Designing a minibinder against an archaeal lipoate–protein ligase

A phenylalanine on an edge strand of this archaeal lipoate–protein ligase offers a binder two things: an aromatic ring to cover and, on either side, backbone to pair with. Our binder is a 76-residue miniprotein. All effects on binding are estimated from computed structures, and none has been tested experimentally.

The target sequence: MLGKSVYKVPDGKLLKISLEFQGEKIISVKITGDFFLYPEEGIEAIEKSLSGKKLDRKLIAGEVSRAVQKNSIELFGISAEGIAEGVLLAGGAAK

The starting binder: SSEEERLERRLLRFLEEQLEFLRERFGPLGYRIIEIEVERDDDDPDDLIFRIRIRIDIPGKPRSLLGFFSFDRDDD

Folding the sequences together gives this model.
Amino acid sequence: MLGKSVYKVPDGKLLKISLEFQGEKIISVKITGDFFLYPEEGIEAIEKSLSGKKLDRKLIAGEVSRAVQKNSIELFGISAEGIAEGVLLAGGAAK
Amino acid sequence: SSEEERLERRLLRFLEEQLEFLRERFGPLGYRIIEIEVERDDDDPDDLIFRIRIRIDIPGKPRSLLGFFSFDRDDD
Repeated sequence: MLGKSVYKVPDGKLLKISLEFQGEKIISVKITGDFFLYPEEGIEAIEKSLSGKKLDRKLIAGEVSRAVQKNSIELFGISAEGIAEGVLLAGGAAK
Repeated sequence: SSEEERLERRLLRFLEEQLEFLRERFGPLGYRIIEIEVERDDDDPDDLIFRIRIRIDIPGKPRSLLGFFSFDRDDD
């Protein structure tokens, strides 16, 4: 299944999520929007960290947070919680 | 055309806002834009949306900063 979301993070920037999933399992996530991150490889690390994971807000936020810490990623304008919300919204909008 | 001029002004303003962020956060260190990539968004062929990726070098840091942006004709 394919879903997309556009989400304005509270006090943050715009987040656009494309989600491919089957049942409750994430196959792939593409994260874009209106933000910066350091280092540039961090976006792929975050996206890959979500593949195979359950489509659950708390689990997703935890996976993103772990990827951020493990890879020393700095996010400017978005957050792990924002990404989790965007992914869930994309799952709810799937056709 | 006047439509094209409006889109150009919107794009310039959008870029100004992103450059202002860079100057605020990284201006004292100095920064250098290395590459700007513009791609059409393949996931929405009926809406003219461009993904903009800006790669930035910051002196003293071993890696690059990446800006991710989406720009379309209807965004404010």

That phenylalanine is the target's F36, with F76 and Y38 nearby. The binder's third strand pairs with the target backbone at F35, L37 and E40, while its first helix lays F21, L22, R25 and F26 over the F36–F76 patch. Every mutation is in the binder, and each candidate is compared with the parent sequence, the best design up to that point.

What happens with Q18->I + F21->I in the helix + R55->Q in the second strand? Result: predicted affinity decreases. No reliable pose emerges, so the new contacts are unknown. In the parent, Q18 grazes the target's F36, F21 rests on F36 and F76, and R55 forms a salt bridge with the target's E40. Losing a ring and a charge could both matter, but we cannot separate them.

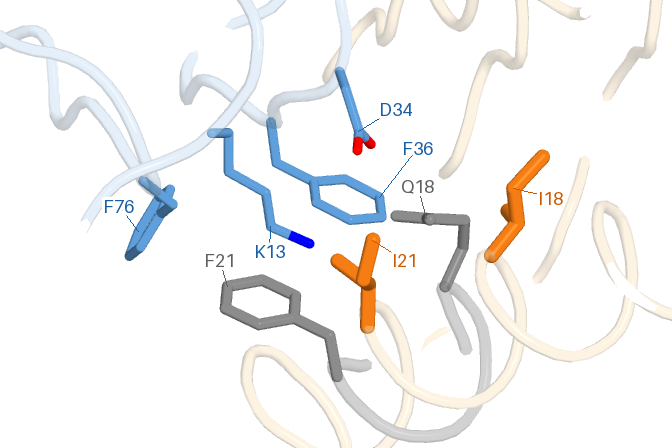
F21->I and Q18->I, laid onto the parent's pose near target K13, D34, F36 and F76, with old side chains gray, new ones orange and target residues blue. Throughout, dashed lines are the polar contacts of just the one model drawn; only those that persist from model to model count as bonds in the text.

How about Q18->E + F21->Y in the helix + P62->Q in the third strand? Result: the modelled interaction is about as strong as before. E18 gains a salt bridge to the target's K13 but sits near its like-charged D34. Y21 only brushes target F76 and G77, where phenylalanine packed firmly, and position 62 skims target Y38 with either residue. Gains and losses may cancel, and the parent stays.

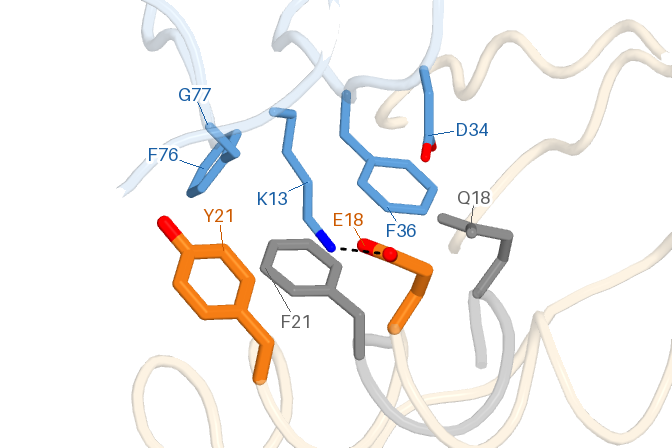
F21->Y and Q18->E with target K13, D34, F36, F76 and G77.

What does D44->S do in a binder loop? Result: predicted affinity increases. The aspartate makes only glancing contact with the target's K4, and the serine has no consistent partner. Elsewhere, binder R25 gains a salt bridge with target E74, and binder F69 leaves target D34. The local contacts do not explain the improvement, which may be indirect. D44->S joins the parent sequence.

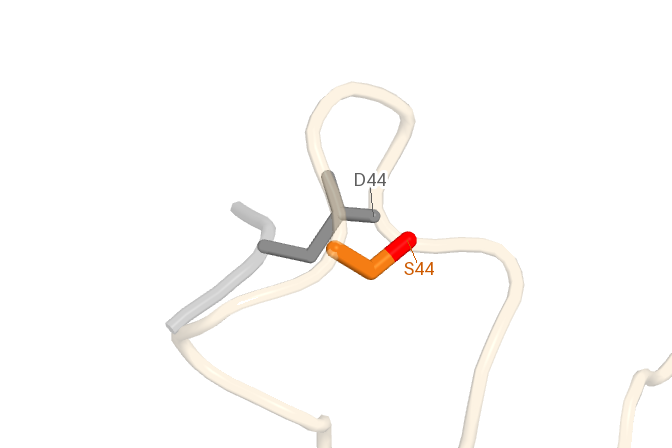
D44->S, with the old binder laid onto the new pose and no target residue close enough to draw.

What follows from Q18->Y alone in the helix? Result: the modelled interaction gets weaker. The glutamine lightly touches the target's K13 and F36, whereas the tyrosine packs against F36. A ring meeting a ring looks favorable, so this contact does not account for the decline. We keep the parent.

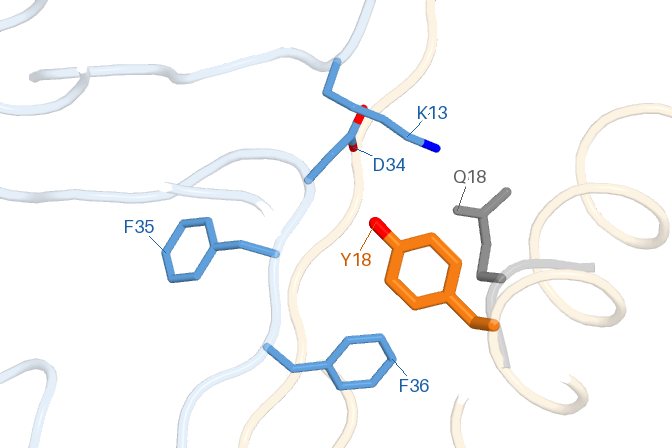
Q18->Y with target K13, D34, F35 and F36.

And L66->F, in the pairing strand? Result: predicted affinity decreases sharply. Leucine nestles against the target's L37, E40 and I43. Phenylalanine keeps the backbone hydrogen bond to L37 but packs only on E40, and nearby binder S64 loses its own backbone bond to E40. The rigid ring probably fits this space poorly and loosens the strand pairing.

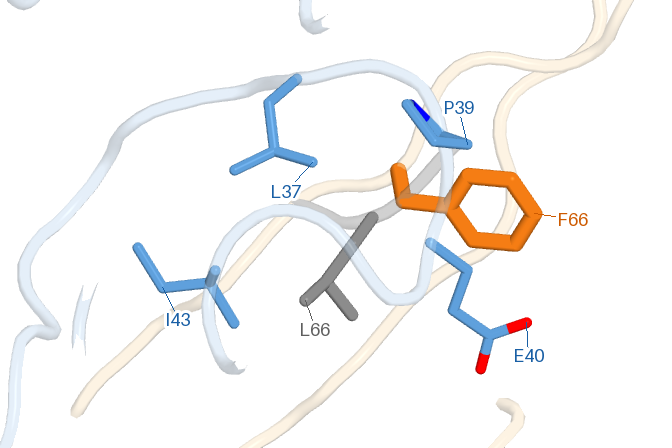
L66->F with target L37, P39, E40 and I43.

Further along that strand, what of F69->M? Result: predicted affinity is essentially unchanged. Both residues bond through their backbone to the target's G33 and lie against its F36, suggesting that a flexible hydrophobic chain can stand in for the ring. Binder K61 replaces R25 as the partner of target E74. The parent keeps F69.

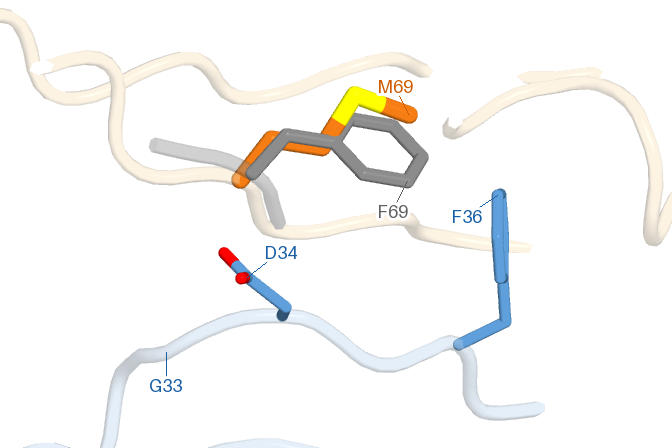
F69->M with target G33, D34 and F36.

What do Q18->Y + F21->I + L22->F do together in the helix? Result: the modelled interaction gets much stronger. Where glutamine made only light contact, Y18 now packs against the target's K13, F36 and F76 and hydrogen-bonds to the F76 backbone. I21 holds F76 but gives up F36, while F22 reaches both rings, where this parent's leucine had no stable contact. Binder F26 also settles on F76.

Since Q18->Y alone was unfavorable, its value appears to depend on its neighbors. Perhaps the smaller residue at 21 makes room for the rings at 18 and 22, but no single mutation can take the credit. All three enter the parent sequence.

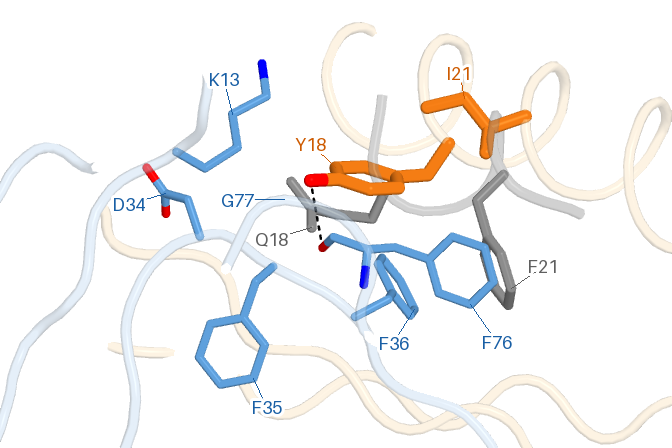
Q18->Y and F21->I, with the old binder laid onto the new pose, near target K13, D34, F35, F36, F76 and G77.

What if the helix now takes Y18->R? Result: there is a large decrease in predicted affinity. Arginine forms a salt bridge with the target's D34, giving up the tyrosine's packing on K13, F36 and F76 and its hydrogen bond. The pose shifts, and binder F14 comes off target D34 and F36. New charge pairs apparently cannot replace a ring seated in this patch.

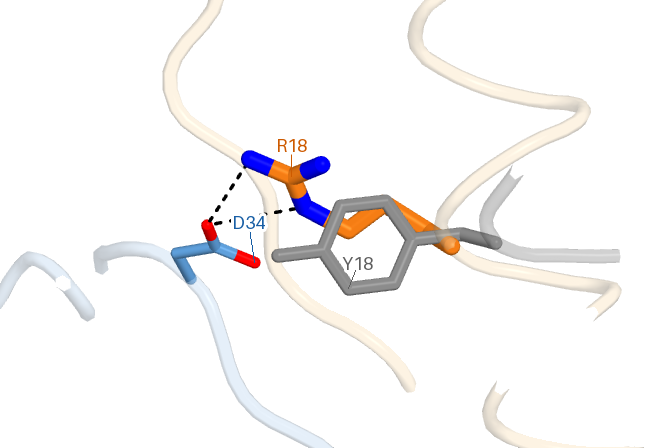
Y18->R beside target D34, with the old binder laid onto the new pose.

How does S70->T fare in the third strand? Result: the modelled interaction gets weaker. Serine hydrogen-bonds to the target's K16 and, through its backbone, to G33 and D34. Threonine keeps only the D34 bond and leans on target L14. Its extra methyl group may be too much for this close approach to the target backbone.

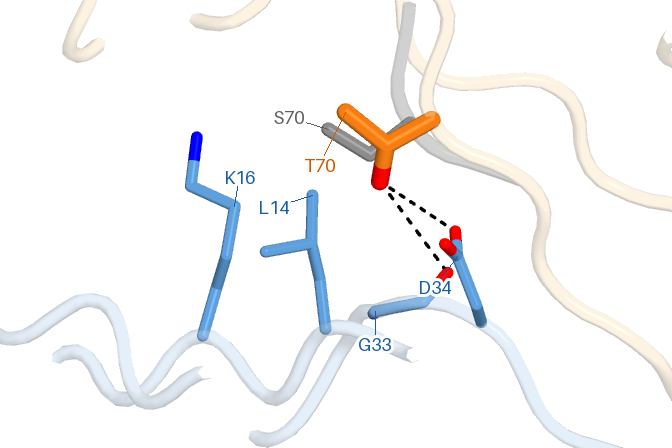
S70->T with target L14, K16, G33 and D34.

What comes of F14->L + R25->K in the helix + F69->N in the third strand? Result: predicted affinity decreases steeply. The binder can no longer be placed with confidence. In the parent, F14 covers the target's D34 and F36, R25 pairs with E74 and lies on F76, and F69 makes a backbone bond to G33. Smaller side chains may thin this coverage, but the cause is unresolved.

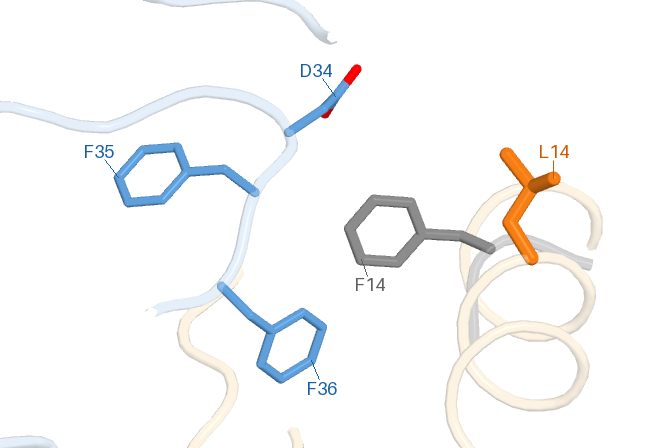
F14->L, laid onto the parent's pose, with target D34, F35 and F36.

What does I54->L do in the second strand? Result: the modelled interaction gets much weaker. Both isomers touch the target's F36, so that contact alone explains little. However, binder Y18 loses its hydrogen bond to target F76, and binder D41 and D43 lose their salt bridges to target K30. Isoleucine's branching suits a strand and may help hold the surrounding side chains in place.

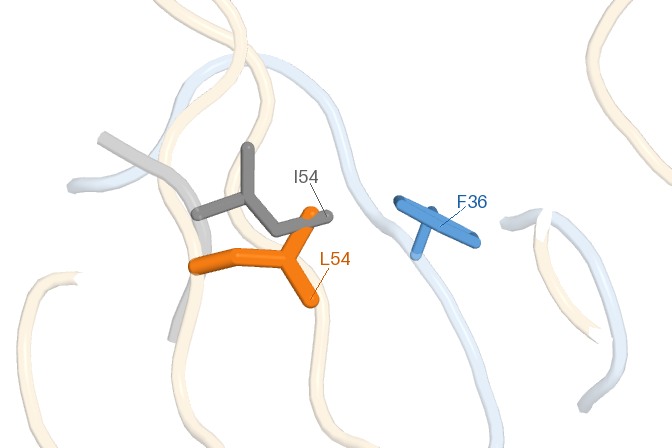
I54->L beside target F36, with the old binder laid onto the new pose.

Back in the helix, what about F26->Y? Result: predicted affinity decreases greatly. Phenylalanine packs against the target's Y38 and F76. Tyrosine keeps F76 and hydrogen-bonds to target E74, but leaves Y38. Binder I21 also slips off F76, and Y18 loses its bond to that residue's backbone. Accommodating the hydroxyl may disturb the helix's fit.

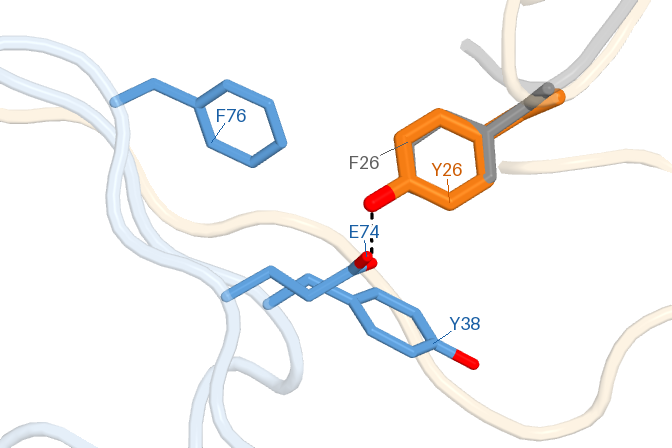
F26->Y with target Y38, E74 and F76.

Where does R63->Y, in the third strand, take us? Result: the modelled interaction gets far weaker. Arginine lies against the target's Y38, and tyrosine touches both Y38 and P39. Yet binder Y18 again loses its hydrogen bond, and binder R25 comes off target F76. The added local contact seems to come at the expense of the helix.

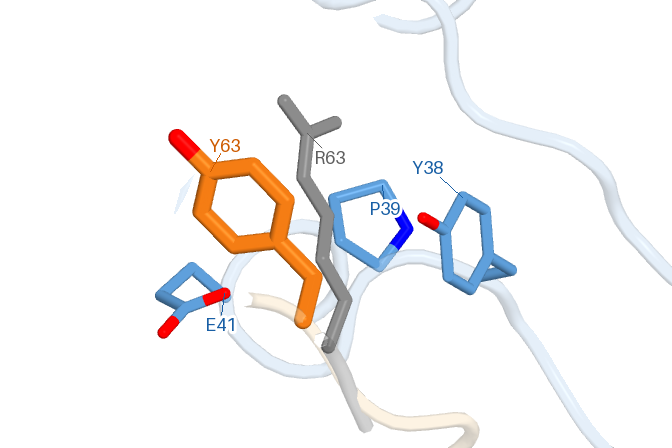
R63->Y with target Y38, P39 and E41.

What is the effect of D41->H in the binder's loop? Result: predicted affinity holds about level. Aspartate forms a salt bridge with the target's K30, whereas histidine just skims T32. Binder D43 and D46 also lose their bridges, to target K30 and K4. These peripheral charge pairs seem to contribute little, perhaps because water competes for them. The parent remains as it is.

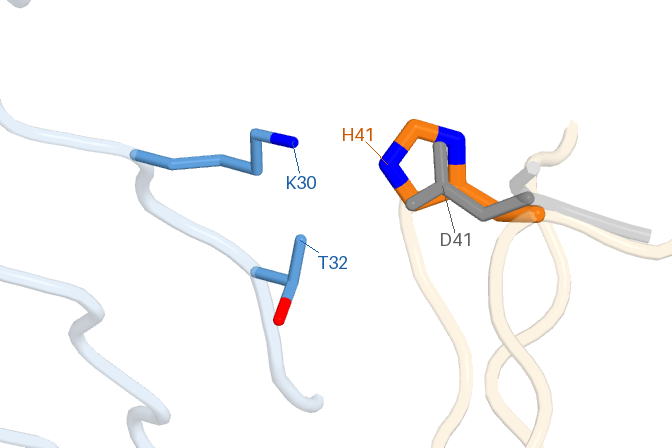
D41->H with target K30 and T32.

What happens with F14->N + R25->Y in the helix + S64->M in the third strand? Result: predicted affinity decreases by a wide margin. There is no trustworthy pose to inspect. The candidate removes the ring that covers the target's D34 and F36 and the charge that pairs with its E74, and it enlarges a residue whose backbone bonds to target E40. Any of these could be responsible.

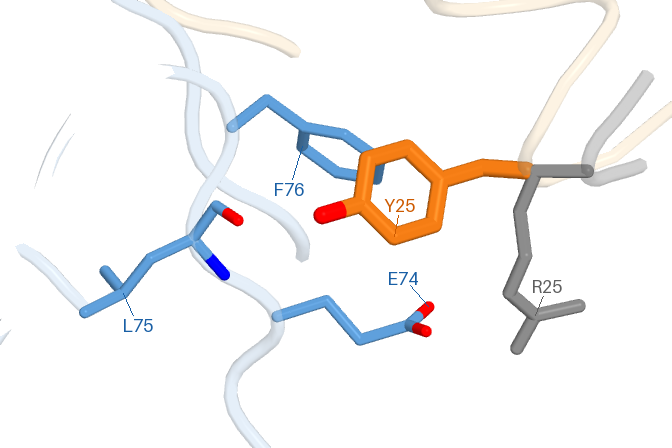
R25->Y, laid onto the parent's pose, with target E74, L75 and F76.

And Y18->K + I54->F + F68->G, across the helix and two strands? Result: the modelled interaction gets much weaker. The pose is too uncertain to assign contacts. In the parent, Y18 and I54 both meet the target's F36, while F68 covers T32, G33 and F35 and pairs with the F35 backbone. Glycine removes that cover and tends to destabilize strands, though its share of the loss is unknown.

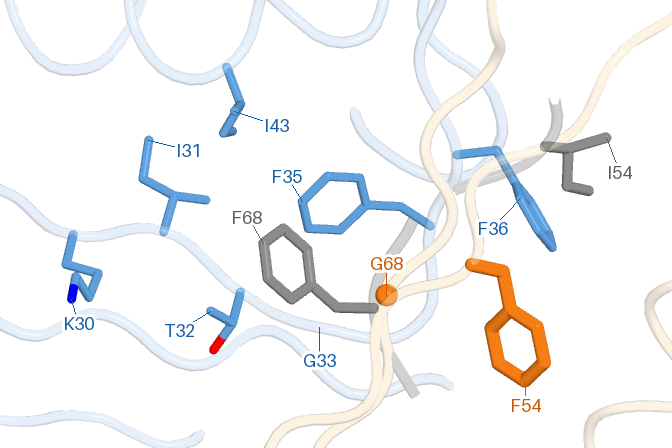
F68->G and I54->F with target K30, I31, T32, G33, F35, F36 and I43.

What do we get from F26->Y in the helix + R63->Q + F69->H in the third strand? Result: predicted affinity decreases markedly. Y26 bonds to the target's E74 but loses the packing on Y38 and F76. Q63 keeps target Y38 and adds P39 and a hydrogen bond to E41. H69 keeps the backbone bond to target G33 and adds a bond to D34. Despite these polar gains, binder Y18 loses its hydrogen bond. F26->Y was costly alone and may explain much of this.

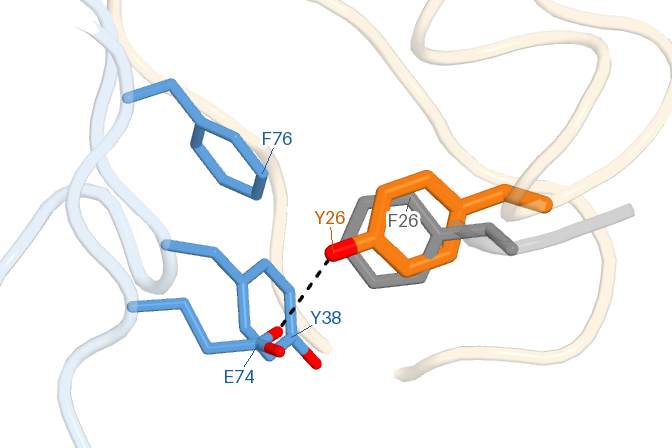
F26->Y with target Y38, E74 and F76.

The best design overall carries Q18->Y + F21->I + L22->F + D44->S. Its interface is modelled with confidence, and its predicted affinity is far higher than that of the starting binder.

The final sequence: SSEEERLERRLLRFLEEYLEIFRERFGPLGYRIIEIEVERDDDSPDDLIFRIRIRIDIPGKPRSLLGFFSFDRDDD

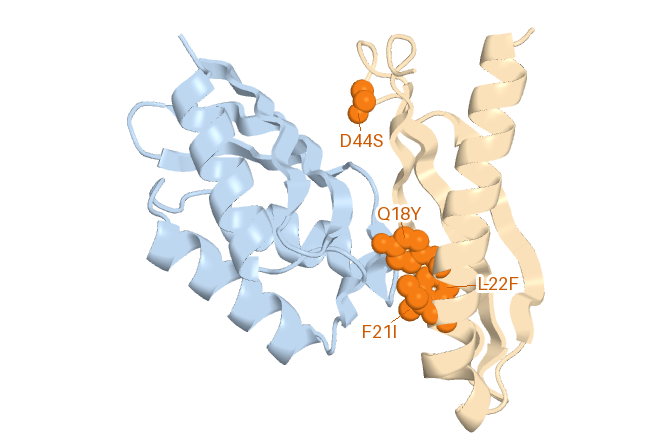
The whole final complex, with the target pale blue, the binder pale orange and the side chains that differ from the start as orange spheres.

So what does this target want? The predictions favor close hydrophobic cover of its F36, F76 and Y38. On the binder's helix, that means Y18, I21 and F22 as a set, flanked by F14 and by a phenylalanine at 26, with isoleucine at 54 on the second strand. The hydrogen bond from binder Y18 to the target's F76 backbone disappears in several much weaker candidates, so it looks worth protecting.

They also favor intact backbone pairing along target G33 to E40, with leucine at binder position 66 and a small serine at 70. F68 covers this edge too, though it was never changed alone. Position 69 accepted methionine in an earlier parent, and the loop's salt bridges to target K30 and K4 appear dispensable.

The models argue against arginine at binder position 18, tyrosine at 26 or 63, leucine at 54, phenylalanine at 66 and threonine at 70. Above all, they discourage gaining a salt bridge or hydrogen bond at the rim by unsettling the aromatic center.